# Interface swaps in a minibinder against PksA

The target is the HTH-type transcriptional regulator PksA from Actinomycetes.

Target sequence: MQVHGKPLANRFAMQLHWKGGRVPKQVDHEARRNQIAEALMRLASKGGLEAVNLRDVAAEAGVSMGAVQHYFRSKDQMLTYAMEHANNRAAARIRQRLQSEPDRPSVRVILRTLMVEMLALSDDSRTEFLTAVAFFLRALNSPDLAADYRKSWPQLEQWVADELRRAQESGDLPPDRDVEKEAAALLLIPDGLSVGLLLGHRTGEQALEAIDYHLDRLFGKSTKD

Starting binder: MSRKKTALEILQEDFDLYIADVGAQFGREFLVQFLFRASDLRHELRENGKYEEAKELEELLDRLLEEYQRRYKERIERVDENDERSGRGWN

Predicted structure:
């Protein structure tokens, strides 16, 4: 085996080296898990957390309850995997969008792109947002999951604050802005707008206008003079 | 510091610190900020004519995302063990 170190079953998944012929197909366990995760995400987008149960997930995925149980021994395990799958899908979409950008964007454009990607605008981002809501509800009853969330959100806030500081240093953001407070507020806006999108009292156009209004105010001339 | 770390080295170190956290951080927030940082670096490298380094950056991102997925899979398995002990099956 040119790629090795694993039992023979795992070696088929790691055989990037073989030439000419296909190896015999094996059950692609990751593809099966992803099929089930996609079904969970669709159910969450239609009926919320209550639709996330063994019977309904199996029916939505077009598999038996036993098949779901083969891959996921608990609702928490399946929900955690679905959250990871949603994250990977969003990350792939974001990477593709960023790679298609012809010119280096300003900090304002970077942050607008981030905020728009956080919105529940499309069918895909809607299912991703609702999967995240289901995960957060579960995390409230799981100290270990809650602790993971507490680690990651401040890191995102700090990165946004660093970008705002970079804009201050270049003269693009007024020097009187408190970048830490502005970063925290900026990241809350897309979540609030997404609630309105999901409930139907805001359109996508209204959400984008709200984002642009806040960014224009943030990057506008200082009012402390 | 006599030698300034490159932006590629900084990205690699930040990801290595994230992956070393056994509890695994909530992955979306980390991945998103890294994707934006990598995109900015790609623009800088290309603006300065460093096209081979820009290609190396994309290969580094592929490897980092693969490593993220491997470690996340390990975390999922740990959750399964806790659910079995707690009795929180499929009810």
């Amino acid at each position: 085996m040119q790629v090795h170190g694993k039992p023979l079953a795992n070696r088929f998944a790691m055989q990037l080296h073989w030439k000419g012929g296909r190896v015999p197909k094996q059950v692609d366990h990751e593809a099966r898990r992803n099929q089930i995760a996609e079904a969970l995400m669709r159910l969450a987008s239609k009926g919320g957390l209550e639709a996330v149960n063994l019977r309904d997930v199996a029916a939505e995925a077009g598999v038996s309850m036993g098949a779901v149980q083969h891959y996921f021994r608990s609702k928490d395990q399946m929900l955690t995997y679905a959250m990871e799958h949603a994250n990977n899908r969003a990350a792939a979409r974001i990477r593709q969008r960023l790679q298609s950008e012809p010119d280096r964007p300003s900090v304002r454009v970077i942050l607008r792109t981030l905020m728009v990607e956080m919105l529940a605008l499309s069918d895909d981002s809607r299912t991703e947002f609702l999967t995240a809501v289901a995960f957060f509800l579960r995390a409230l009853n799981s100290p270990d999951l809650a602790a993971d969330y507490r680690k990651s959100w401040p890191q995102l806030e700090q990165w946004v604050a660093d970008e705002l500081r970079r804009a201050q240093e270049s003269g693009d953001l007024p020097p009187d802005r408190d970048v830490e407070k502005e970063a925290a507020a900026l990241l809350l806006i897309p979540d609030g707008l997404s609630v309105g999108l999901l409930l139907g009292h805001r359109t996508g156009e209204q959400a984008l206008e709200a984002i642009d209004y806040h960014l224009d105010r943030l990057f506008g001339k200082s009012t402390k003079d | 510091m006599s030698r300034k770390k490159t932006a590629l080295e900084i990205l690699q170190e930040d990801f290595d610190l994230y992956i070393a956290d056994v509890g695994a951080q909530f992955g979306r927030e980390f991945l998103v900020q890294f994707l934006f940082r990598a995109s900015d670096l790609r623009h800088e490298l290309r603006e300065n004519g460093k096209y081979e380094e820009a290609k190396e950056l994309e290969e580094l991102l592929d490897r980092l995302l693969e490593e993220y997925q491997r470690r996340y899979k390990e975390r999922i398995e740990r959750v399964d063990e806790n659910d079995e002990r707690s009795g929180r099956g499929w009810n």

All structures and outcomes here are computed predictions rather than measurements, and real binding may differ.

## 1. Asp80Gly

Asp80, in the binder's third helix, rests against target Arg73 and Gln77. The mutant ranks higher than the starting design and becomes the parent, the best design so far and the base for further swaps.

Glycine only grazes those residues, but binder Ile76 gains a backbone hydrogen bond to target Gln77, and binder Glu77 a salt bridge to target Arg73. Removing the side chain may let the helix settle better, although binder Asp21 loses its salt bridge to target Lys151.

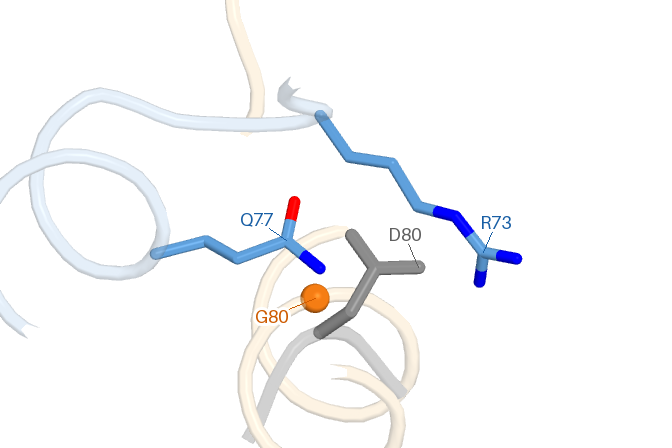
Asp80Gly beside target Arg73 and Gln77, with the old side chain gray, the new residue orange and target residues blue. Throughout, dashed lines are the polar contacts of just the one model drawn; the text goes by what most predictions agree on, which may be fewer bonds.

## 2. Tyr72Phe

Binder Tyr72 lies against target Thr80 and Glu84 and hydrogen-bonds to the Thr80 backbone. The ranking is essentially unchanged, and the parent stays.

Phenylalanine retains the Glu84 contact but has no hydroxyl for the hydrogen bond. That bond may be dispensable, or the return of binder Asp21's salt bridge may compensate.

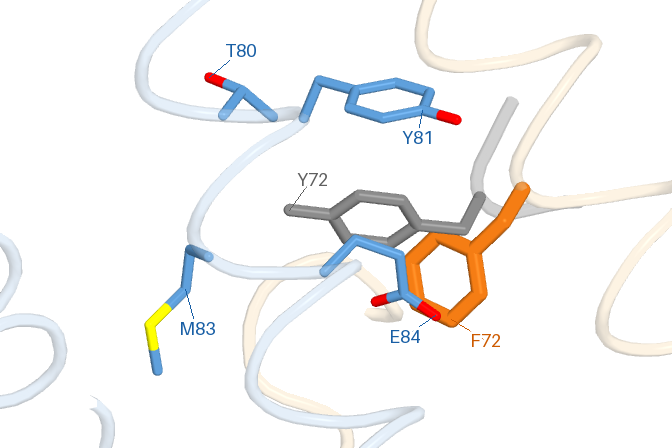
Tyr72Phe with target Thr80, Tyr81, Met83 and Glu84.

## 3. Glu84Ala

The binder's own Glu84, late in the third helix, touches target Arg73 and forms a salt bridge with it. This mutant ranks about level with the parent and is set aside.

Alanine scarcely reaches Arg73, suggesting that this charge pair contributes little.

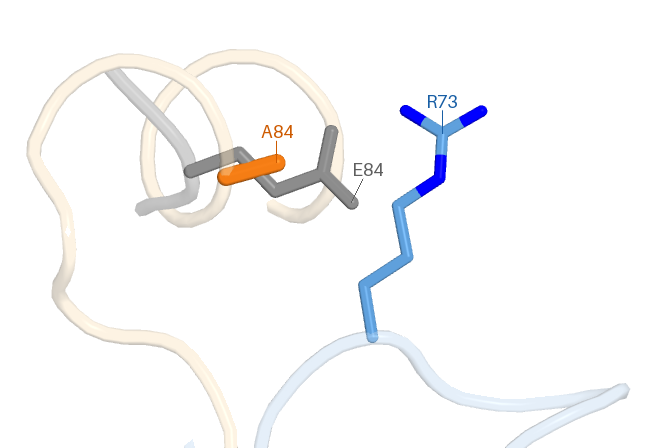
Glu84Ala next to target Arg73.

## 4. Phe36Leu + Glu58Asn + Ile76Ala

Phe36, in the binder's second helix, sits among target Ile94, Leu98, Ile110, Thr113, Leu114 and Trp159. On the third helix, Glu58 pairs with target Arg95 and hydrogen-bonds to Gln99, while binder Ile76 contacts target Gln77, Thr80 and Tyr81. The combination ranks far lower and is discarded.

The mutant cannot be placed reliably on the target, so its contacts are unknown. Shrinking two hydrophobic side chains while removing a charge may weaken too many sites at once, but no single swap can be blamed.

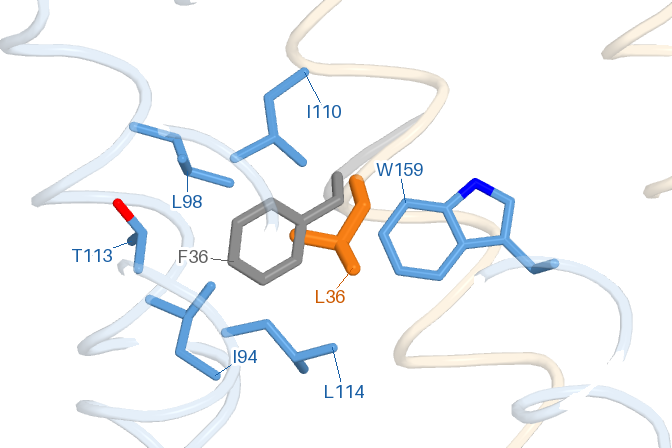
Phe36Leu, with the mutant overlaid on the parent's pose, among target Ile94, Leu98, Ile110, Thr113, Leu114 and Trp159.

## 5. Glu84Gly

This swap removes the whole side chain of binder Glu84, a salt-bridge partner of target Arg73. The mutant ranks lower, so the parent is retained.

Glycine makes no consistent target contact, and binder Trp90 loses its backbone hydrogen bond with Arg73 while gaining contact with target Val68. Since alanine is tolerated here, the likely cost is glycine's flexibility, which may loosen the helix end leading to Trp90.

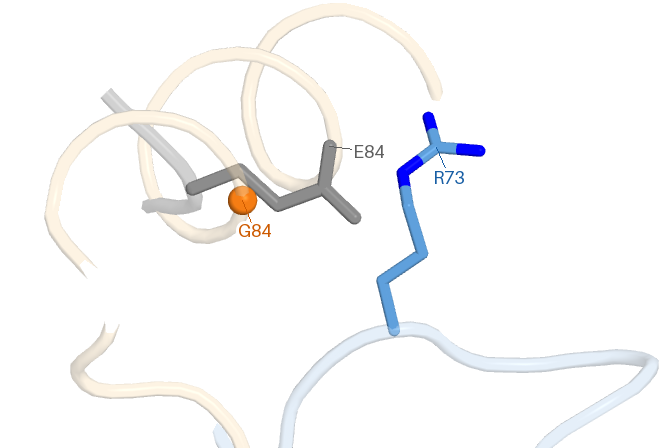
Glu84Gly next to target Arg73.

## 6. Asp40Glu

Binder Asp40, on the second helix, forms salt bridges with target Arg104 and Arg166. Lengthening it makes little difference to the ranking, and the swap is not kept.

Glutamate holds only the Arg166 bridge and approaches the like-charged target Glu163, while binder His43 gains contact with target Pro105. The extra reach appears to offer no net benefit.

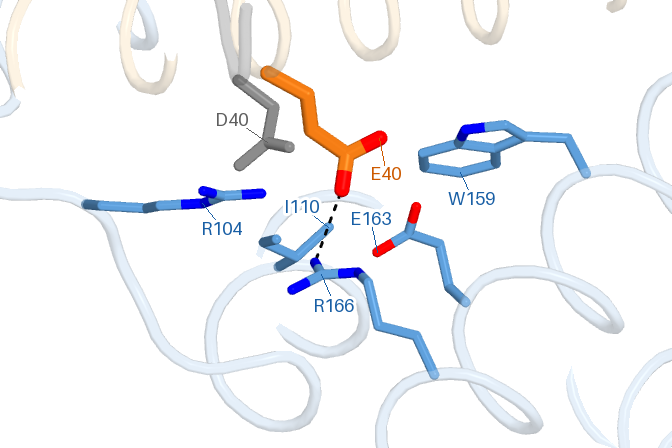
Asp40Glu near target Arg104, Glu163 and Arg166.

## 7. Gln33Leu

Gln33, in the binder's second helix, leans on target Trp159. With leucine the design ranks higher and becomes the new parent.

Leu33 touches both target Leu114 and Trp159, and a nonpolar side chain probably suits this hydrophobic surface better than an amide. The binder also shifts, which may contribute: its Tyr18 and Ile19 reach Trp159, and its Ala24 backbone hydrogen-bonds to target Asn87, while its Glu29 and Phe36 give up some packing.

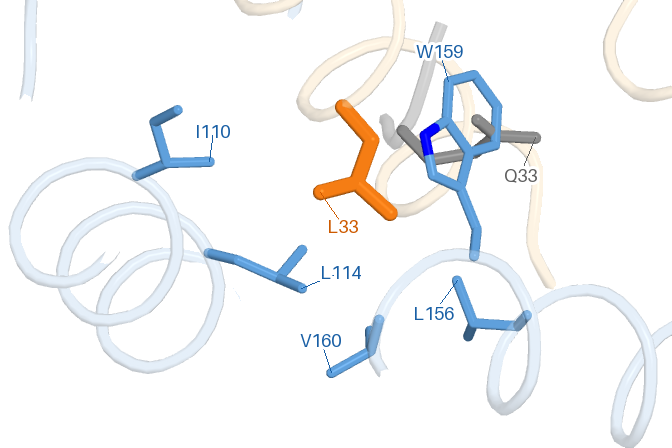
Gln33Leu among target Ile110, Leu114, Leu156, Trp159 and Val160.

## 8. Gly23Pro + Tyr72Gln + Asn82Arg

Binder Gly23, in the loop before the second helix, just brushes target Glu84. Binder Tyr72 contacts that same glutamate and hydrogen-bonds to target Asn88, while binder Asn82 has no stable partner. The mutant ranks higher, and all three swaps are carried forward.

Pro23 meets target Asp148, Gln72 hydrogen-bonds to target Asn88 and to both the side chain and backbone of Glu84, and Arg82 pairs with target Asp76. A stiffer loop, added hydrogen bonds and complementary charge could each help, but their effects cannot be separated.

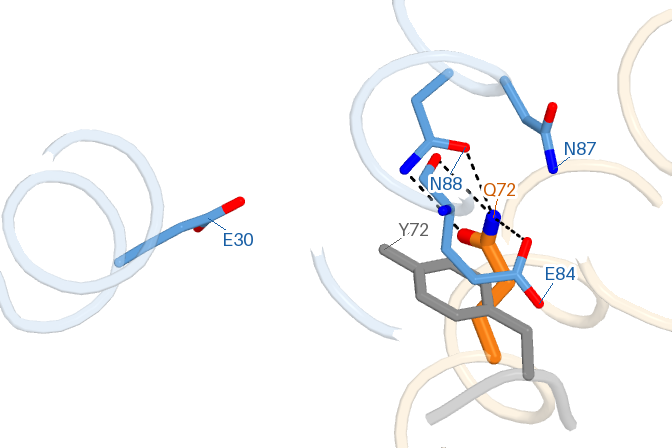
Tyr72Gln with target Glu84, Asn87 and Asn88.

## 9. Val32Ala + Phe36Leu + Arg37Ala

On the binder's second helix, Val32 touches target Leu114, Phe36 occupies the patch around target Ile94, Leu98 and Ile110, and Arg37 pairs with target Glu163. Mutant and parent rank about equally, so the parent stands.

The alanines make little or no contact, but Leu36 still reaches target Leu98, Ile110 and Thr113. Leucine thus seems adequate in this setting, perhaps aided by new contacts elsewhere, such as binder Phe30 against target Ser152.

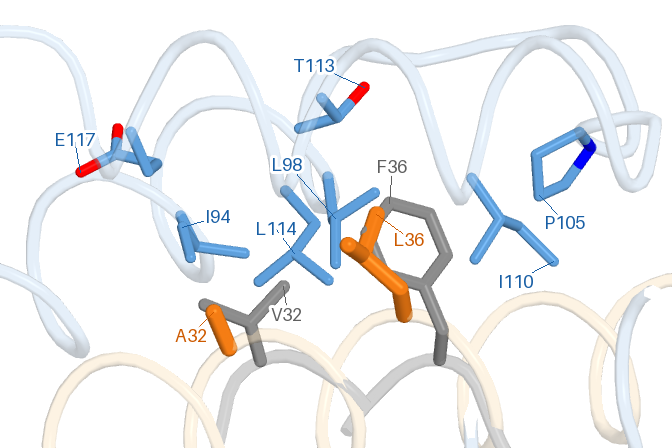
Phe36Leu and Val32Ala among target Ile94, Leu98, Ile110, Thr113 and Leu114.

## 10. Ala24Asn

Binder loop residue Ala24 lies against target Met83 and Glu84, its backbone hydrogen-bonded to target Asn87. The ranking hardly moves, and the swap is dropped.

Asparagine loses the Met83 contact but preserves the others. The hydrogen bond needs no particular side chain, which may explain the tolerance.

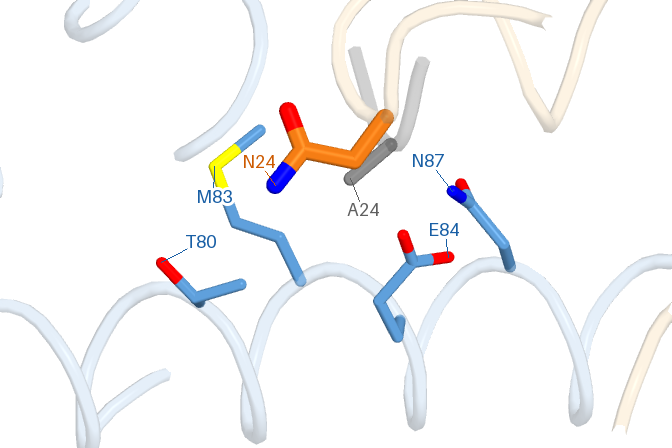
Ala24Asn beside target Met83, Glu84 and Asn87.

## 11. Gln69Tyr

Gln69, on the binder's third helix, makes only glancing contact with target Asn88. The tyrosine mutant ranks alongside the parent and does not replace it.

The ring rests on Asn88, but binder Gln72 loses its hydrogen bond to the target Glu84 backbone. Gains and losses may cancel.

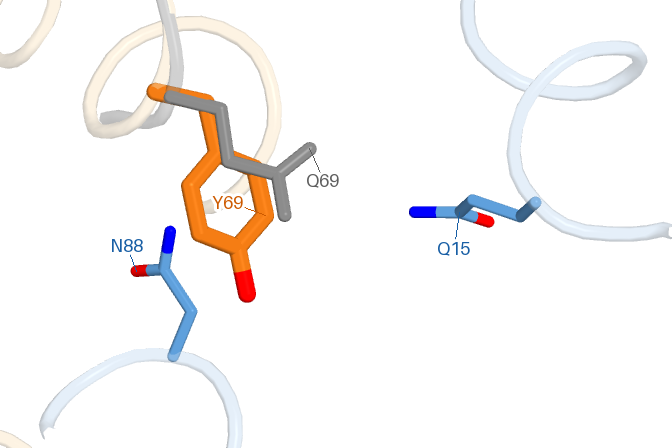
Gln69Tyr with target Gln15 and Asn88.

## 12. Glu29Pro + Ser39Ala + Arg85Asn

Binder Glu29 contacts target Leu114, Met118 and Leu156, binder Ser39 touches target Leu98, and binder Arg85 has no lasting contact. No clear change in rank follows, and the parent is kept.

Pro29 retains only Leu156, Ala39 still meets Leu98, and Asn85 remains unengaged. Proline is probably tolerated because position 29 lies near the start of the second helix, where its missing backbone NH matters least.

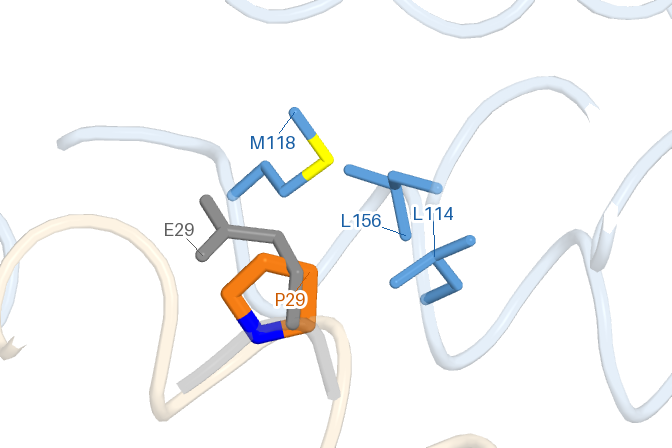
Glu29Pro near target Leu114, Met118 and Leu156.

## 13. Phe26Ala + Leu33Pro + Asp40Leu

Binder loop residue Phe26 nestles against target Tyr149, Ser152 and Trp153. Binder Leu33 contacts target Leu114 and Trp159, and binder Asp40 pairs with target Arg104. This mutant ranks far lower than the parent and is not retained.

Ala26 keeps only Ser152 and Pro33 only Trp159, while Leu40 trades the salt bridge for packing against target Arg104, Pro105 and Ile110. Lost aromatic packing and a proline well inside a helix are plausible causes, though none of the swaps is tested alone.

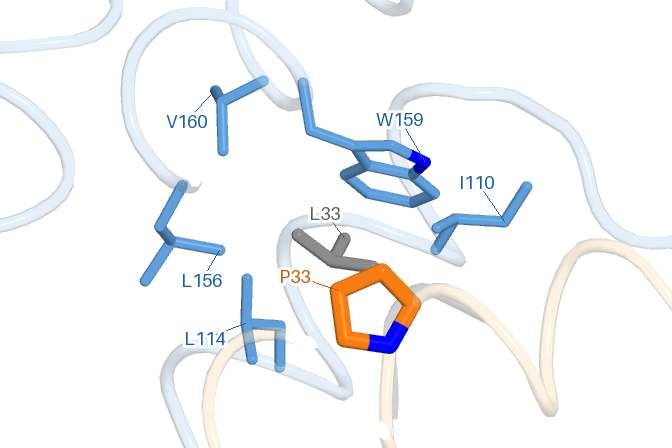
Leu33Pro among target Ile110, Leu114, Leu156, Trp159 and Val160.

## 14. Glu77Asp

Binder Glu77 engages target Arg73 through a salt bridge and a backbone hydrogen bond. The shorter acid leaves the rank much the same, and the parent remains.

Aspartate loses both interactions and only skims target Gln77. Those interactions seem nonessential, possibly because binder Glu84 and Trp90 still contact Arg73.

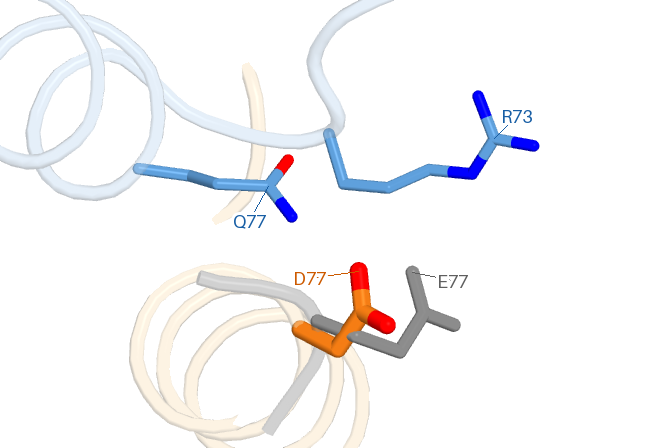
Glu77Asp beside target Arg73 and Gln77.

## 15. Arg75Asn

Arg75, on the binder's third helix, forms a salt bridge with target Glu84. The result is a near tie with the parent, and the swap is not adopted.

Asparagine makes only faint contact with target Thr80 and Glu84. Hydrogen bonds from binder Tyr68 and Gln72 may already satisfy that glutamate.

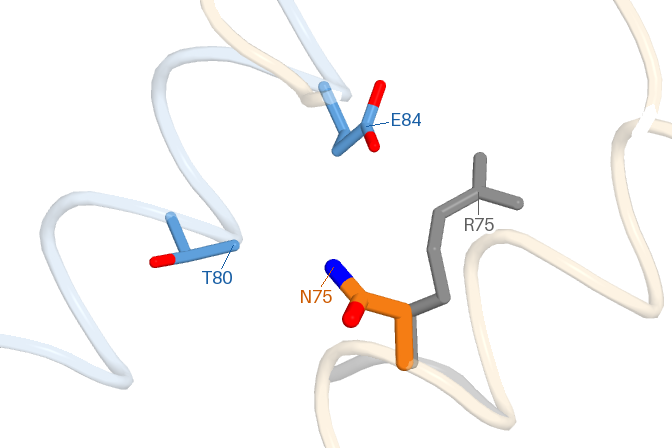
Arg75Asn with target Thr80 and Glu84.

## What the predictions favor

The best design is mutant 8, which carries Gly23Pro + Gln33Leu + Tyr72Gln + Asp80Gly + Asn82Arg. It ranks far higher than the starting binder, and its interface is predicted with confidence.

Final binder: MSRKKTALEILQEDFDLYIADVPAQFGREFLVLFLFRASDLRHELRENGKYEEAKELEELLDRLLEEYQRRQKERIERVGERDERSGRGWN

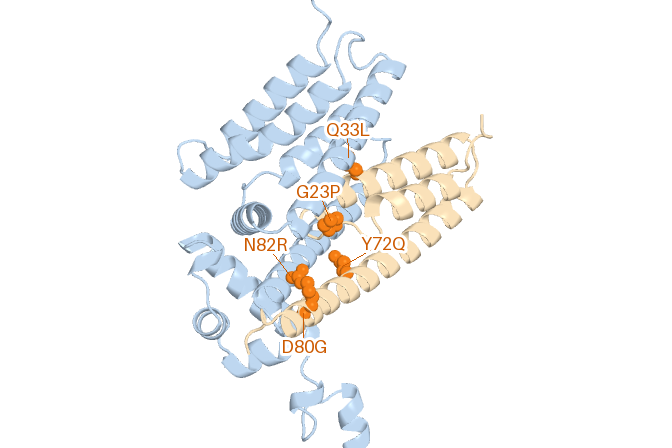
The final complex, with the target pale blue, the binder pale orange and side chains that differ from the start as orange spheres.

The predictions favor a nonpolar face on the binder's second helix against target Ile94, Leu98, Ile110, Leu114 and Trp159. Binder position 33 prefers leucine to glutamine, and position 36 takes phenylalanine or, in one combination, leucine. Binder Phe26, Ile76 and Trp90 extend the modelled packing with bulky hydrophobic side chains, although none is varied alone.

Along the binder's third helix, glycine is favored over aspartate at position 80. A hydrogen-bonding Gln72 facing target Glu84 and Asn88, a positive Arg82 facing target Asp76, and Pro23 in the loop are favored as a set. The salt bridges from binder positions 37, 75, 77 and 84 each appear dispensable.

The predictions argue against glycine at binder position 84, against trimming positions 36, 58 and 76 together, and against combining a mid-helix proline at 33 with the loss of Phe26 and Asp40.